The target is a ParB/Sulfiredoxin domain-containing protein.

Target sequence: MGKTYSVDALLDLTRNTPVVDFDLKRVTWMIDDDYDVKRMRAADISVPIIVTQLPTGEWVTLDGYHRVIKAAWQEKRKTIPAKIVTPQMLKTL

Starting nanobody, numbered sequentially along the chain: EVQLVESGGGLVQPGGSLRLSCAASGRTLSDYLMGWFRQAPGKGRELVASISSRGGFTYYPDSVEGRFTISRDNAKRMVYLQMNSLRAEDTAVYYCAARERGGSNLGYQYWGQGTQVTVSS

In silico complex, binder last:
């Protein structure tokens, strides 16, 4: 149920997935109080995040948590480049 | 694991206010990010408020921003949703939900059974 995915596996899975401009507000609900500030500051927000939509409708960040924080909090962006994966794609992992 | 029980729903006039409560039992509430969802008849469930484990970050969709306020009291094991300027479209069953901090990028794993809010003249 609470599954984690290897970043290398996600990058391979999404090699040919198109990049879209994704509404950051959809994923900022995930931000918690304790995050690594140095990792956030070092994040490259031009690198697409990887997201999926749960059956309950909320969007989750599978890769790029610190990129989301930087883009929304520090850079005040409304969108971020993203690759959208489906639950069916995730089952191949 | 955490169990969640909502209360405070009811019938209210448009423009009115209502405060929902969510009582948590089991593991300490500070282990969880918390949210309120609603589901109107014939519609999908939607997130209407969320709050980080210590309350430093909150989230609201545009449909409720400025009208709804989520808060938490970890010592009392309570989460609240203050709903002001209520409209007919706010009529729904409201659910309290929890997700474990830190470990998973998945959504909310624990849910209450819901409390009905009806906004009607």

All structures and outcomes here are computer predictions, not measurements.

## Candidate 1: S53R/Y59R/N105P

The binder's Ser53, in CDR2, hydrogen-bonds to the target's Asp32 and Asp33. Tyr59 rests on target Lys25 and Trp29, while Asn105 in CDR3 has no lasting partner. With all three swaps present, the binder's predicted hold stays about the same.

Arg53 forms salt bridges with target Asp32 and Asp34, but binder Arg101 loses its own to Asp34. Arg59 lies against target Thr28, Trp29 and Trp73, and Pro105 hardly reaches the target. Gains and losses may cancel, and the starting design remains the parent.

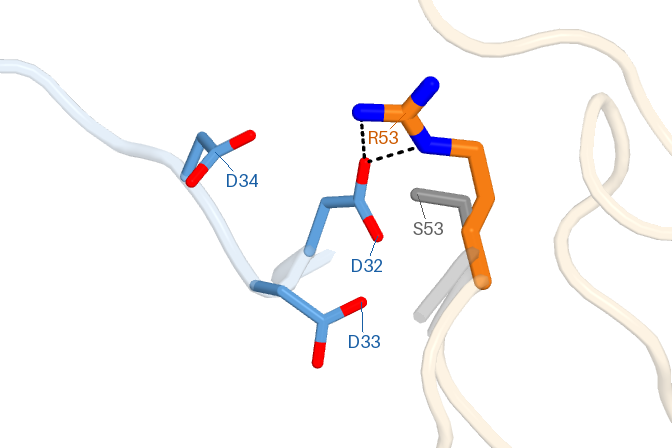
S53R beside target Asp32, Asp33 and Asp34, with the old side chain gray, the new one orange and the target blue. Dashes in these pictures mark polar contacts in a single prediction; a bond that most other predictions lack is treated as absent in the text.

## Candidate 2: L33I/S53G/R99W

The binder's Leu33, in CDR1, sits against target Met30 and Asp32. Ser53 bonds to Asp32 and Asp33, and Arg99 in CDR3 leans on target Trp29. Were the binder to take on these swaps, we would expect little change in binding.

Ile33 keeps the same partners, and Trp99 covers Trp29 and Met30. Gly53 retains the backbone hydrogen bonds, which suggests the serine hydroxyl is dispensable. The parent stays.

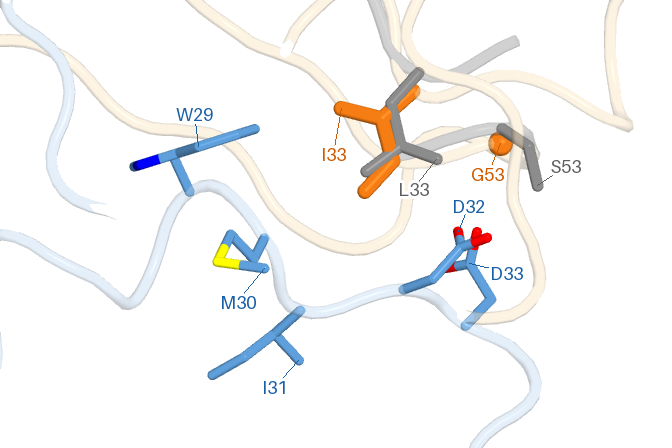
L33I and S53G near the target stretch from Trp29 to Asp33.

## Candidate 3: S52Q/R54M/G107N

The binder's Ser52 touches target Asp32 and hydrogen-bonds to Asp33. Arg54 holds Asp33 and pairs with Asp34, and Gly107 skims the target around Trp29 and Val60. Most likely, this trio leaves the binder far weaker in predicted binding.

The model cannot place the binder reliably, so there are no contacts to interpret and no single swap to blame. All three are dropped.

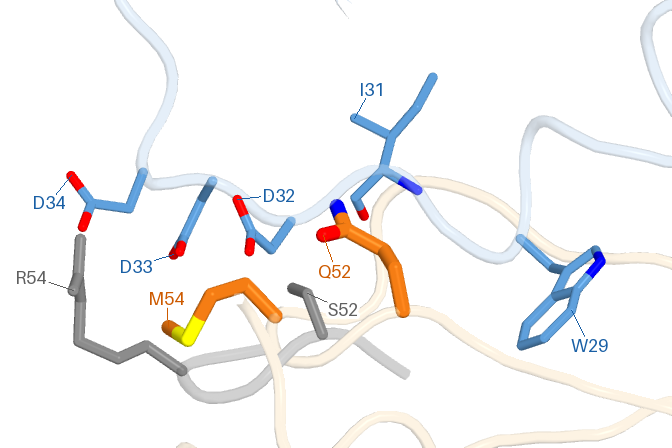
S52Q and R54M with target Trp29 and Ile31 through Asp34.

## Candidate 4: Y59W

The binder's Tyr59, in CDR2, lies across Lys25 and Trp29 on a target helix. The model's guess is that Y59W strengthens binding greatly.

Trp59 keeps both partners, adds target Thr28 and hydrogen-bonds to the Lys25 backbone. Binder Ser50 also picks up a bond to the Trp29 backbone. The larger indole ring probably covers the helix more fully while offering a well-placed NH donor. This becomes the parent.

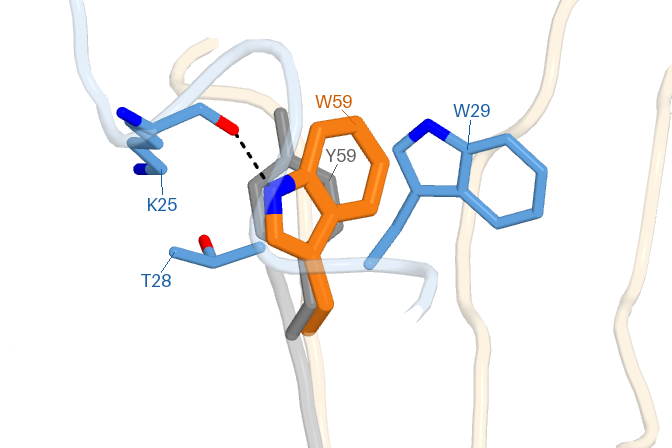
Y59W against target Lys25, Thr28 and Trp29.

## Candidate 5: S52D/S53L

The binder's Ser52 and Ser53 both hydrogen-bond to the target's acidic loop, around Asp32 and Asp33. Computed for S52D/S53L: weaker binding.

Asp52 puts a negative charge beside target Asp33, Leu53 makes no lasting contact, and binder Arg54 loses its backbone bond to Asp33. The lost hydrogen bonds are a plausible cause, though the two swaps cannot be separated here. Neither is kept.

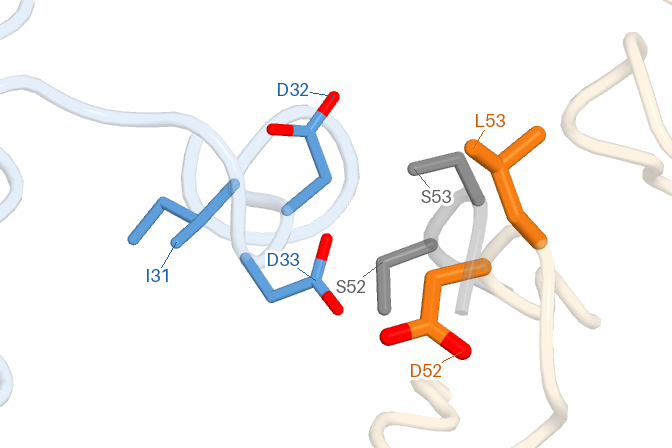
S52D and S53L beside target Ile31, Asp32 and Asp33.

## Candidate 6: S53R/S104D

The binder's Ser53 bonds to target Asp32 and Asp33, while Ser104 in CDR3 only brushes the target's N-terminus. Provided both swaps are present, the binder's hold is predicted to tighten.

Arg53 bridges to Asp32 and Asp34, which binder Arg101 gives up. Asp104 settles along target Thr61 to Tyr65, hydrogen-bonding to Thr61 and the backbone of Gly64 and Tyr65, despite the like charge of nearby Asp63. Binder Asn105 adds a backbone bond to Thr61. Either swap could be responsible, and both enter the new parent.

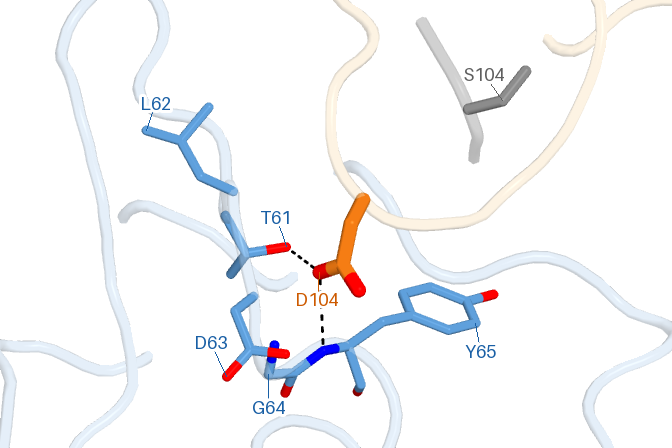
S104D along target Thr61 to Tyr65, with the old binder overlaid on the new pose.

## Candidate 7: G102R/L106V

In CDR3, Gly102 grazes target Met30, Asp32 and Tyr65, and Leu106 grazes Trp29 and Val60. Were the binder to adopt this pair, the modelled result would be reduced binding.

Arg102 finds no stable partner, and Val106 makes only glancing contacts. Binder Asp104 lets go of target Thr61 and Leu62, so the loop has probably been disturbed. The parent is unchanged.

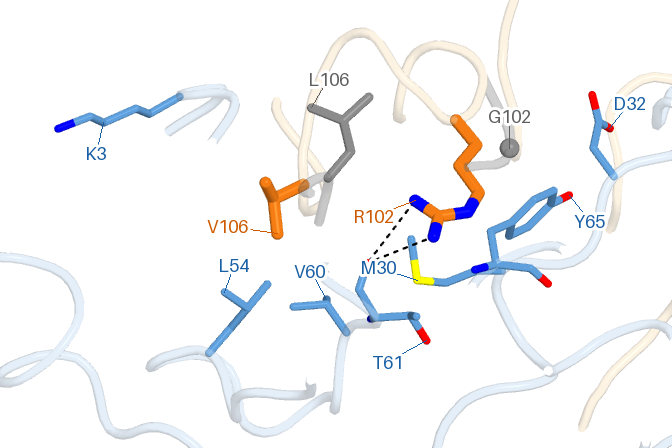
L106V and G102R among target residues including Met30, Asp32, Val60 and Tyr65.

## Candidate 8: R54L

The binder's Arg54 rests on target Asp33, bonds to it through the backbone and forms a salt bridge with Asp34. Probably, R54L leaves the binder holding on less tightly, as modelled.

Leu54 preserves the Asp33 contacts but has no charge to offer Asp34. Binder Arg101 takes up that bridge, apparently without making good the loss, and Asp104 slips off target Thr61 and Leu62. Arg54 stays.

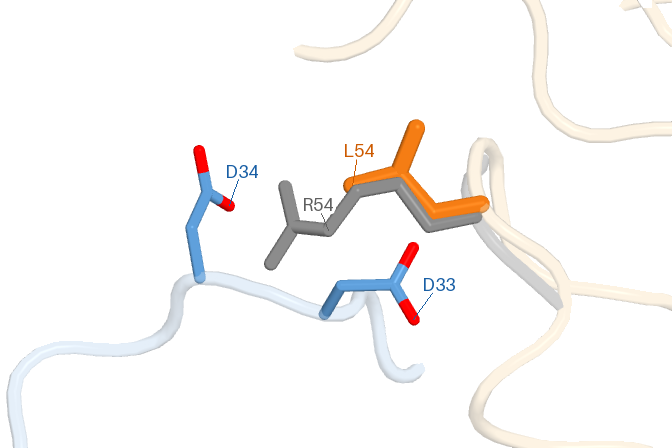
R54L next to target Asp33 and Asp34.

## Candidate 9: G102R

Here the binder's Gly102, lightly touching target Met30, Asp32 and Tyr65, changes alone. The computed guess is that G102R weakens binding.

Again the arginine has no partner, and binder Asp104 loses target Thr61 and Leu62. This swap is therefore enough to unsettle CDR3, perhaps because the loop needs a small or flexible residue here. Gly102 stays.

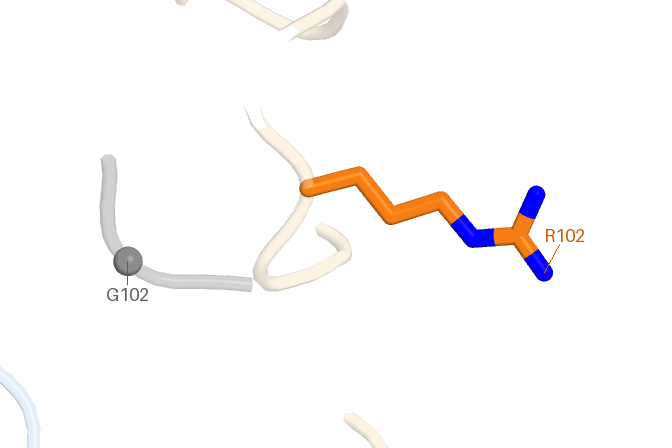
G102R, with the old binder overlaid on the new pose and no target residue near enough to draw.

## Candidate 10: L33A

In the current parent, the binder's Leu33 touches only target Asp32. Computed for L33A: essentially unaltered binding.

Ala33 falls out of contact, while binder Arg99 gains target Met30 and a bond to the Trp29 backbone. The leucine seems to contribute little that a neighbor cannot replace. With no clear gain, the parent stands.

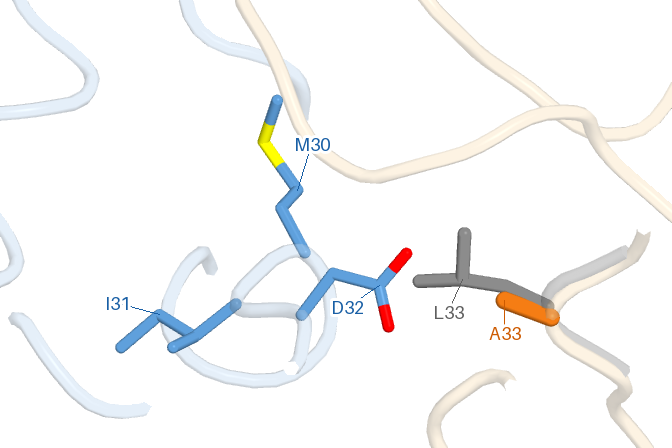
L33A near target Met30, Ile31 and Asp32.

## Candidate 11: G56N/L106V/G107P

The binder's Gly56, in CDR2, makes a backbone bond to target Asp33. Leu106 and Gly107 hover at the edge of a target patch that includes Trp29, Leu54 and Val60. With these swaps in place, the predicted hold tightens.

Asn56 adds a side-chain hydrogen bond to Asp33, Pro107 sits against target Leu54, and Val106 remains peripheral. Binder Arg99 now bonds to the backbone of target Trp29 and Met30. An extra donor and a stiffer CDR3 could both help, but no swap is isolated. All three join the parent.

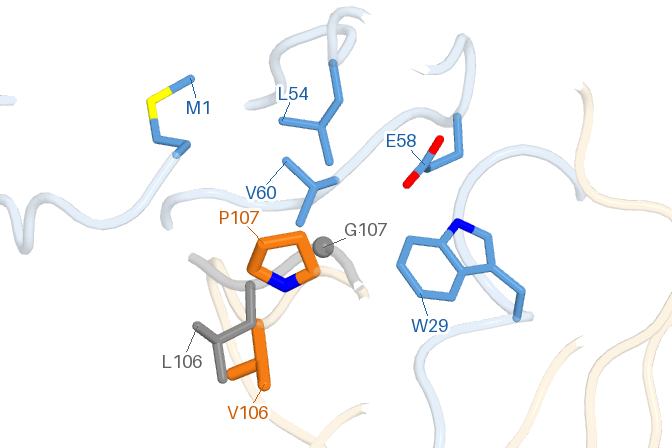
G107P and L106V near target Trp29, Leu54, Glu58 and Val60.

## Candidate 12: R53I

The binder's Arg53 pairs with target Asp32 and Asp34, and its backbone bonds to Asp32 and Asp33. Were the binder to take on R53I, we would expect a large loss of binding.

Ile53 keeps only the backbone bond to Asp33, and binder Ser52 and Arg99 lose contacts too. Serine and glycine were tolerated earlier, so the trouble is probably both the missing charge and a branched, greasy side chain among aspartates. Arg53 stays.

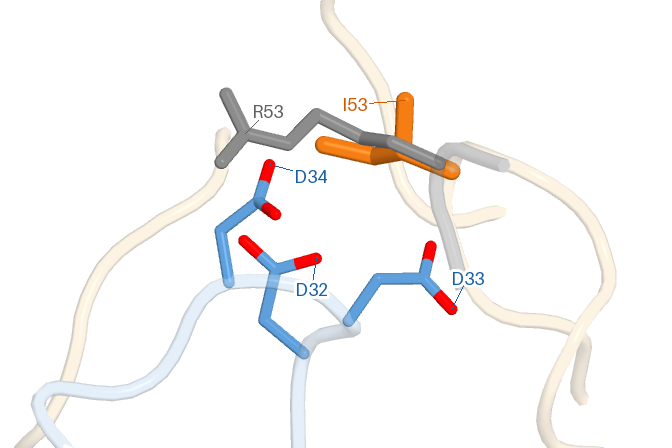
R53I facing target Asp32, Asp33 and Asp34.

## Candidate 13: S50P

The binder's Ser50, at the start of CDR2, just reaches target Trp29. In all likelihood, S50P leaves the binder with much weaker predicted binding.

Pro50 does press against Trp29, but binder Ser52 and Arg53 lose contacts with target Asp32, and Trp59 leaves Thr28. Proline lacks a backbone NH and may distort the strand that positions CDR2. The swap is discarded.

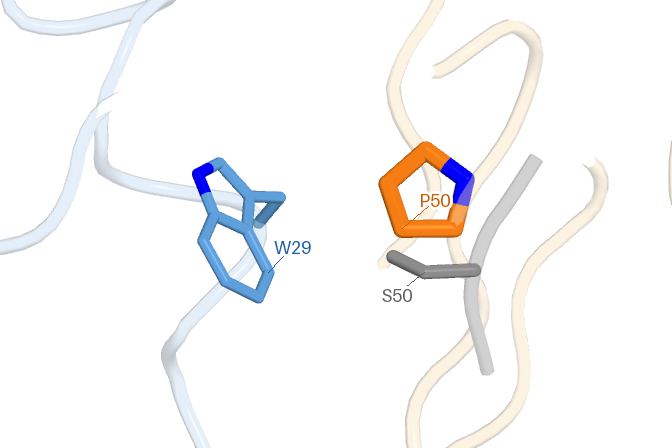
S50P beside target Trp29.

## Candidate 14: L33R/R54K/G103I

The binder's Leu33 touches target Asp32, Arg54 bridges to Asp34, and Gly103 skims Met30, Thr61 and Tyr65. The model's guess is that this combination weakens binding sharply.

Arg33 bonds to the backbone of target Trp29 and Ile31, while binder Arg99 loses its bonds to Trp29 and Met30. Lys54 keeps the positive charge but misses Asp34, and Ile103 scarcely meets the target. Any of these could contribute, and none is kept.

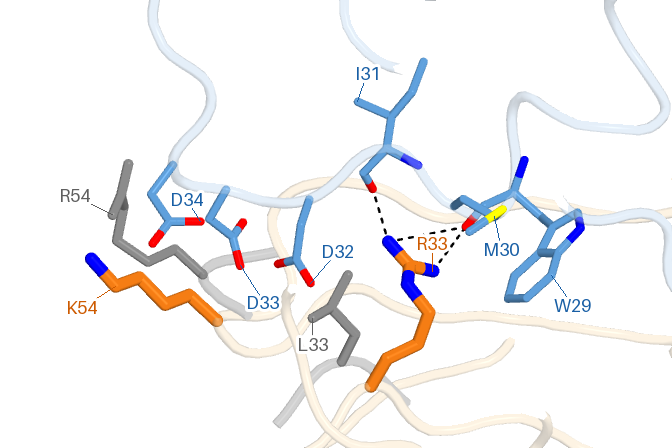
L33R and R54K along target Trp29 to Asp34.

## Candidate 15: L33K

The binder's Leu33, resting on target Asp32, now changes alone. Computed for L33K: far weaker binding.

Like arginine, Lys33 reaches the backbone of target Trp29 and Ile31. Binder Arg99 loses its bond to Trp29, and Arg54 its bridge to Asp34. Since alanine and isoleucine were tolerated, a long, positive side chain here probably competes with Arg99. Leu33 stays.

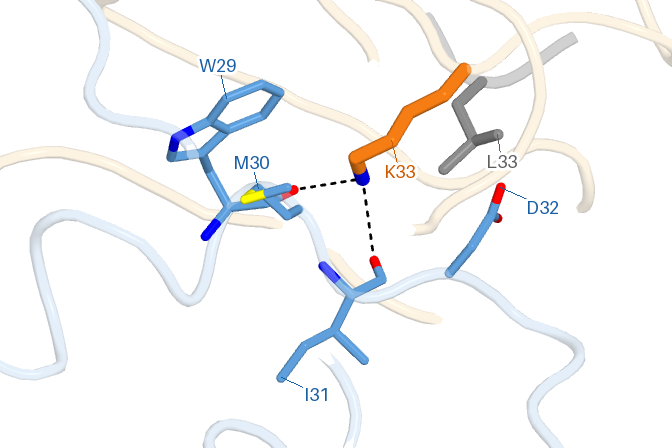
L33K beside target Trp29 to Asp32.

## Candidate 16: S52D

The binder's Ser52 lies against target Asp32 and hydrogen-bonds to Asp33. Provided S52D is the only swap, the modelled hold stays about level.

Asp52 sits near the like-charged Asp33, and binder Arg53 loses its backbone bonds, but Arg54 gains a salt bridge to Asp33, which may compensate. This hints that leucine was the costlier swap in candidate 5, though that parent differed. Ser52 stays.

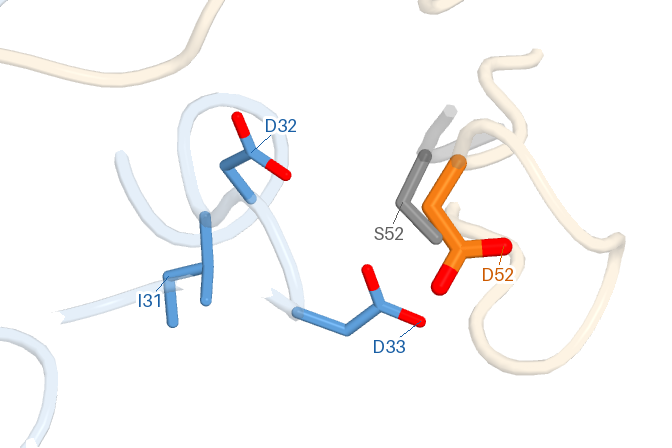
S52D near target Ile31, Asp32 and Asp33.

## Candidate 17: R53L/F57Y

The binder's Arg53 bridges target Asp32 and Asp34, and Phe57 lies against Asp32, Asp33 and Trp73. Were the binder to take both swaps, predicted binding would fall steeply.

Leu53 forfeits the salt bridges, and Tyr57 keeps Asp33 and Trp73 but loses Asp32. The resemblance to R53I points toward position 53, although the tyrosine is never tested alone. The parent stays.

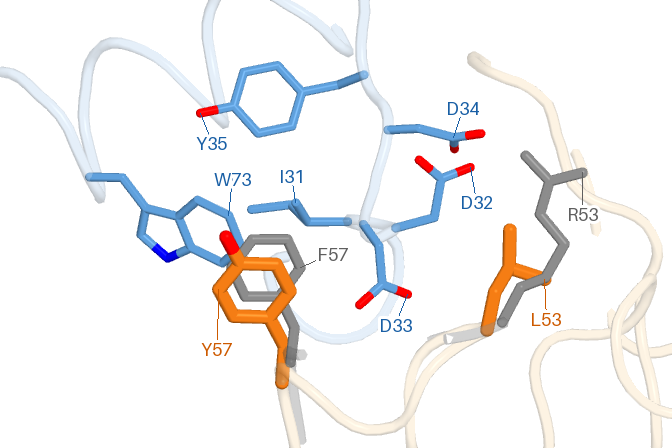
F57Y and R53L with target Ile31 to Tyr35 and Trp73.

## Candidate 18: S50L/R99Y/G102A

The binder's Ser50 brushes target Trp29, Arg99 bonds to the backbone of Trp29 and Met30, and Gly102 lightly touches Met30, Asp32 and Tyr65. Probably, these swaps leave the binder less tightly bound in the model.

Leu50 and Tyr99 both meet target Trp29 and Glu58, and Ala102 stays marginal. The whole binder shifts, giving up Arg99's backbone hydrogen bonds and Ser52's bond to target Asp33. Added bulk near Trp29 may force the move. These swaps are dropped.

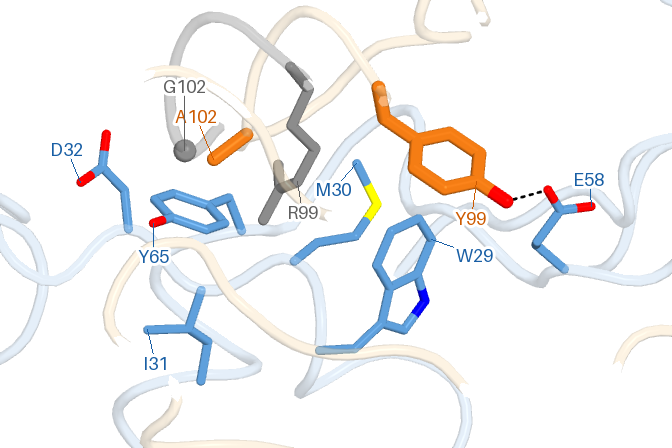
R99Y and G102A with target Trp29 to Asp32, Glu58 and Tyr65.

## What the predictions favor

The best design is candidate 11, which carries S53R/G56N/Y59W/S104D/L106V/G107P. It has a confidently modelled interface and is predicted to bind far better than the start.

Final sequence: EVQLVESGGGLVQPGGSLRLSCAASGRTLSDYLMGWFRQAPGKGRELVASISRRGNFTWYPDSVEGRFTISRDNAKRMVYLQMNSLRAEDTAVYYCAARERGGDNVPYQYWGQGTQVTVSS

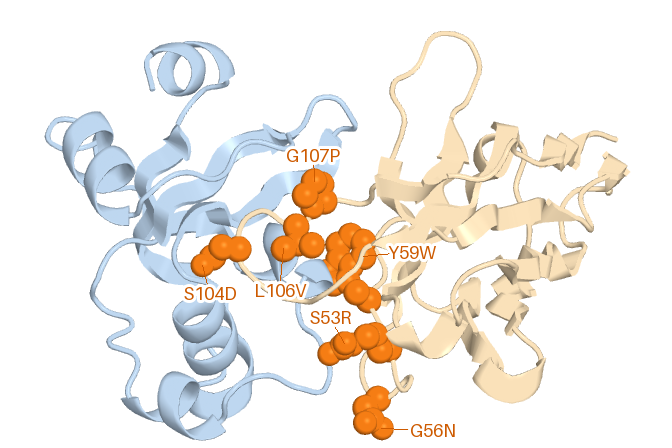
The final complex, with the target pale blue, the binder pale orange and the changed side chains as orange spheres.

At the target's acidic loop, Asp32 to Asp34, the predictions favor arginines at binder positions 53 and 54, supported by hydrogen bonds from Ser52 and Asn56. On the target helix from Lys25 to Met30, they favor a broad aromatic at binder position 59, where tryptophan gives the only gain traced to a single swap. Binder Arg99 bonds to the backbone there, while framework Asp62 and Glu65 pair with Lys25.

In CDR3, the favored design has Asp104 hydrogen-bonding along target Thr61 to Tyr65 and Pro107 against target Leu54, though both arrived with other swaps.

The predictions disfavor hydrophobic replacements at binder positions 53 and 54, proline at 50, and long, positive side chains at 33 or 102. Even on an acidic surface, added positive charge appears to help only where it reaches a partner without displacing its neighbors.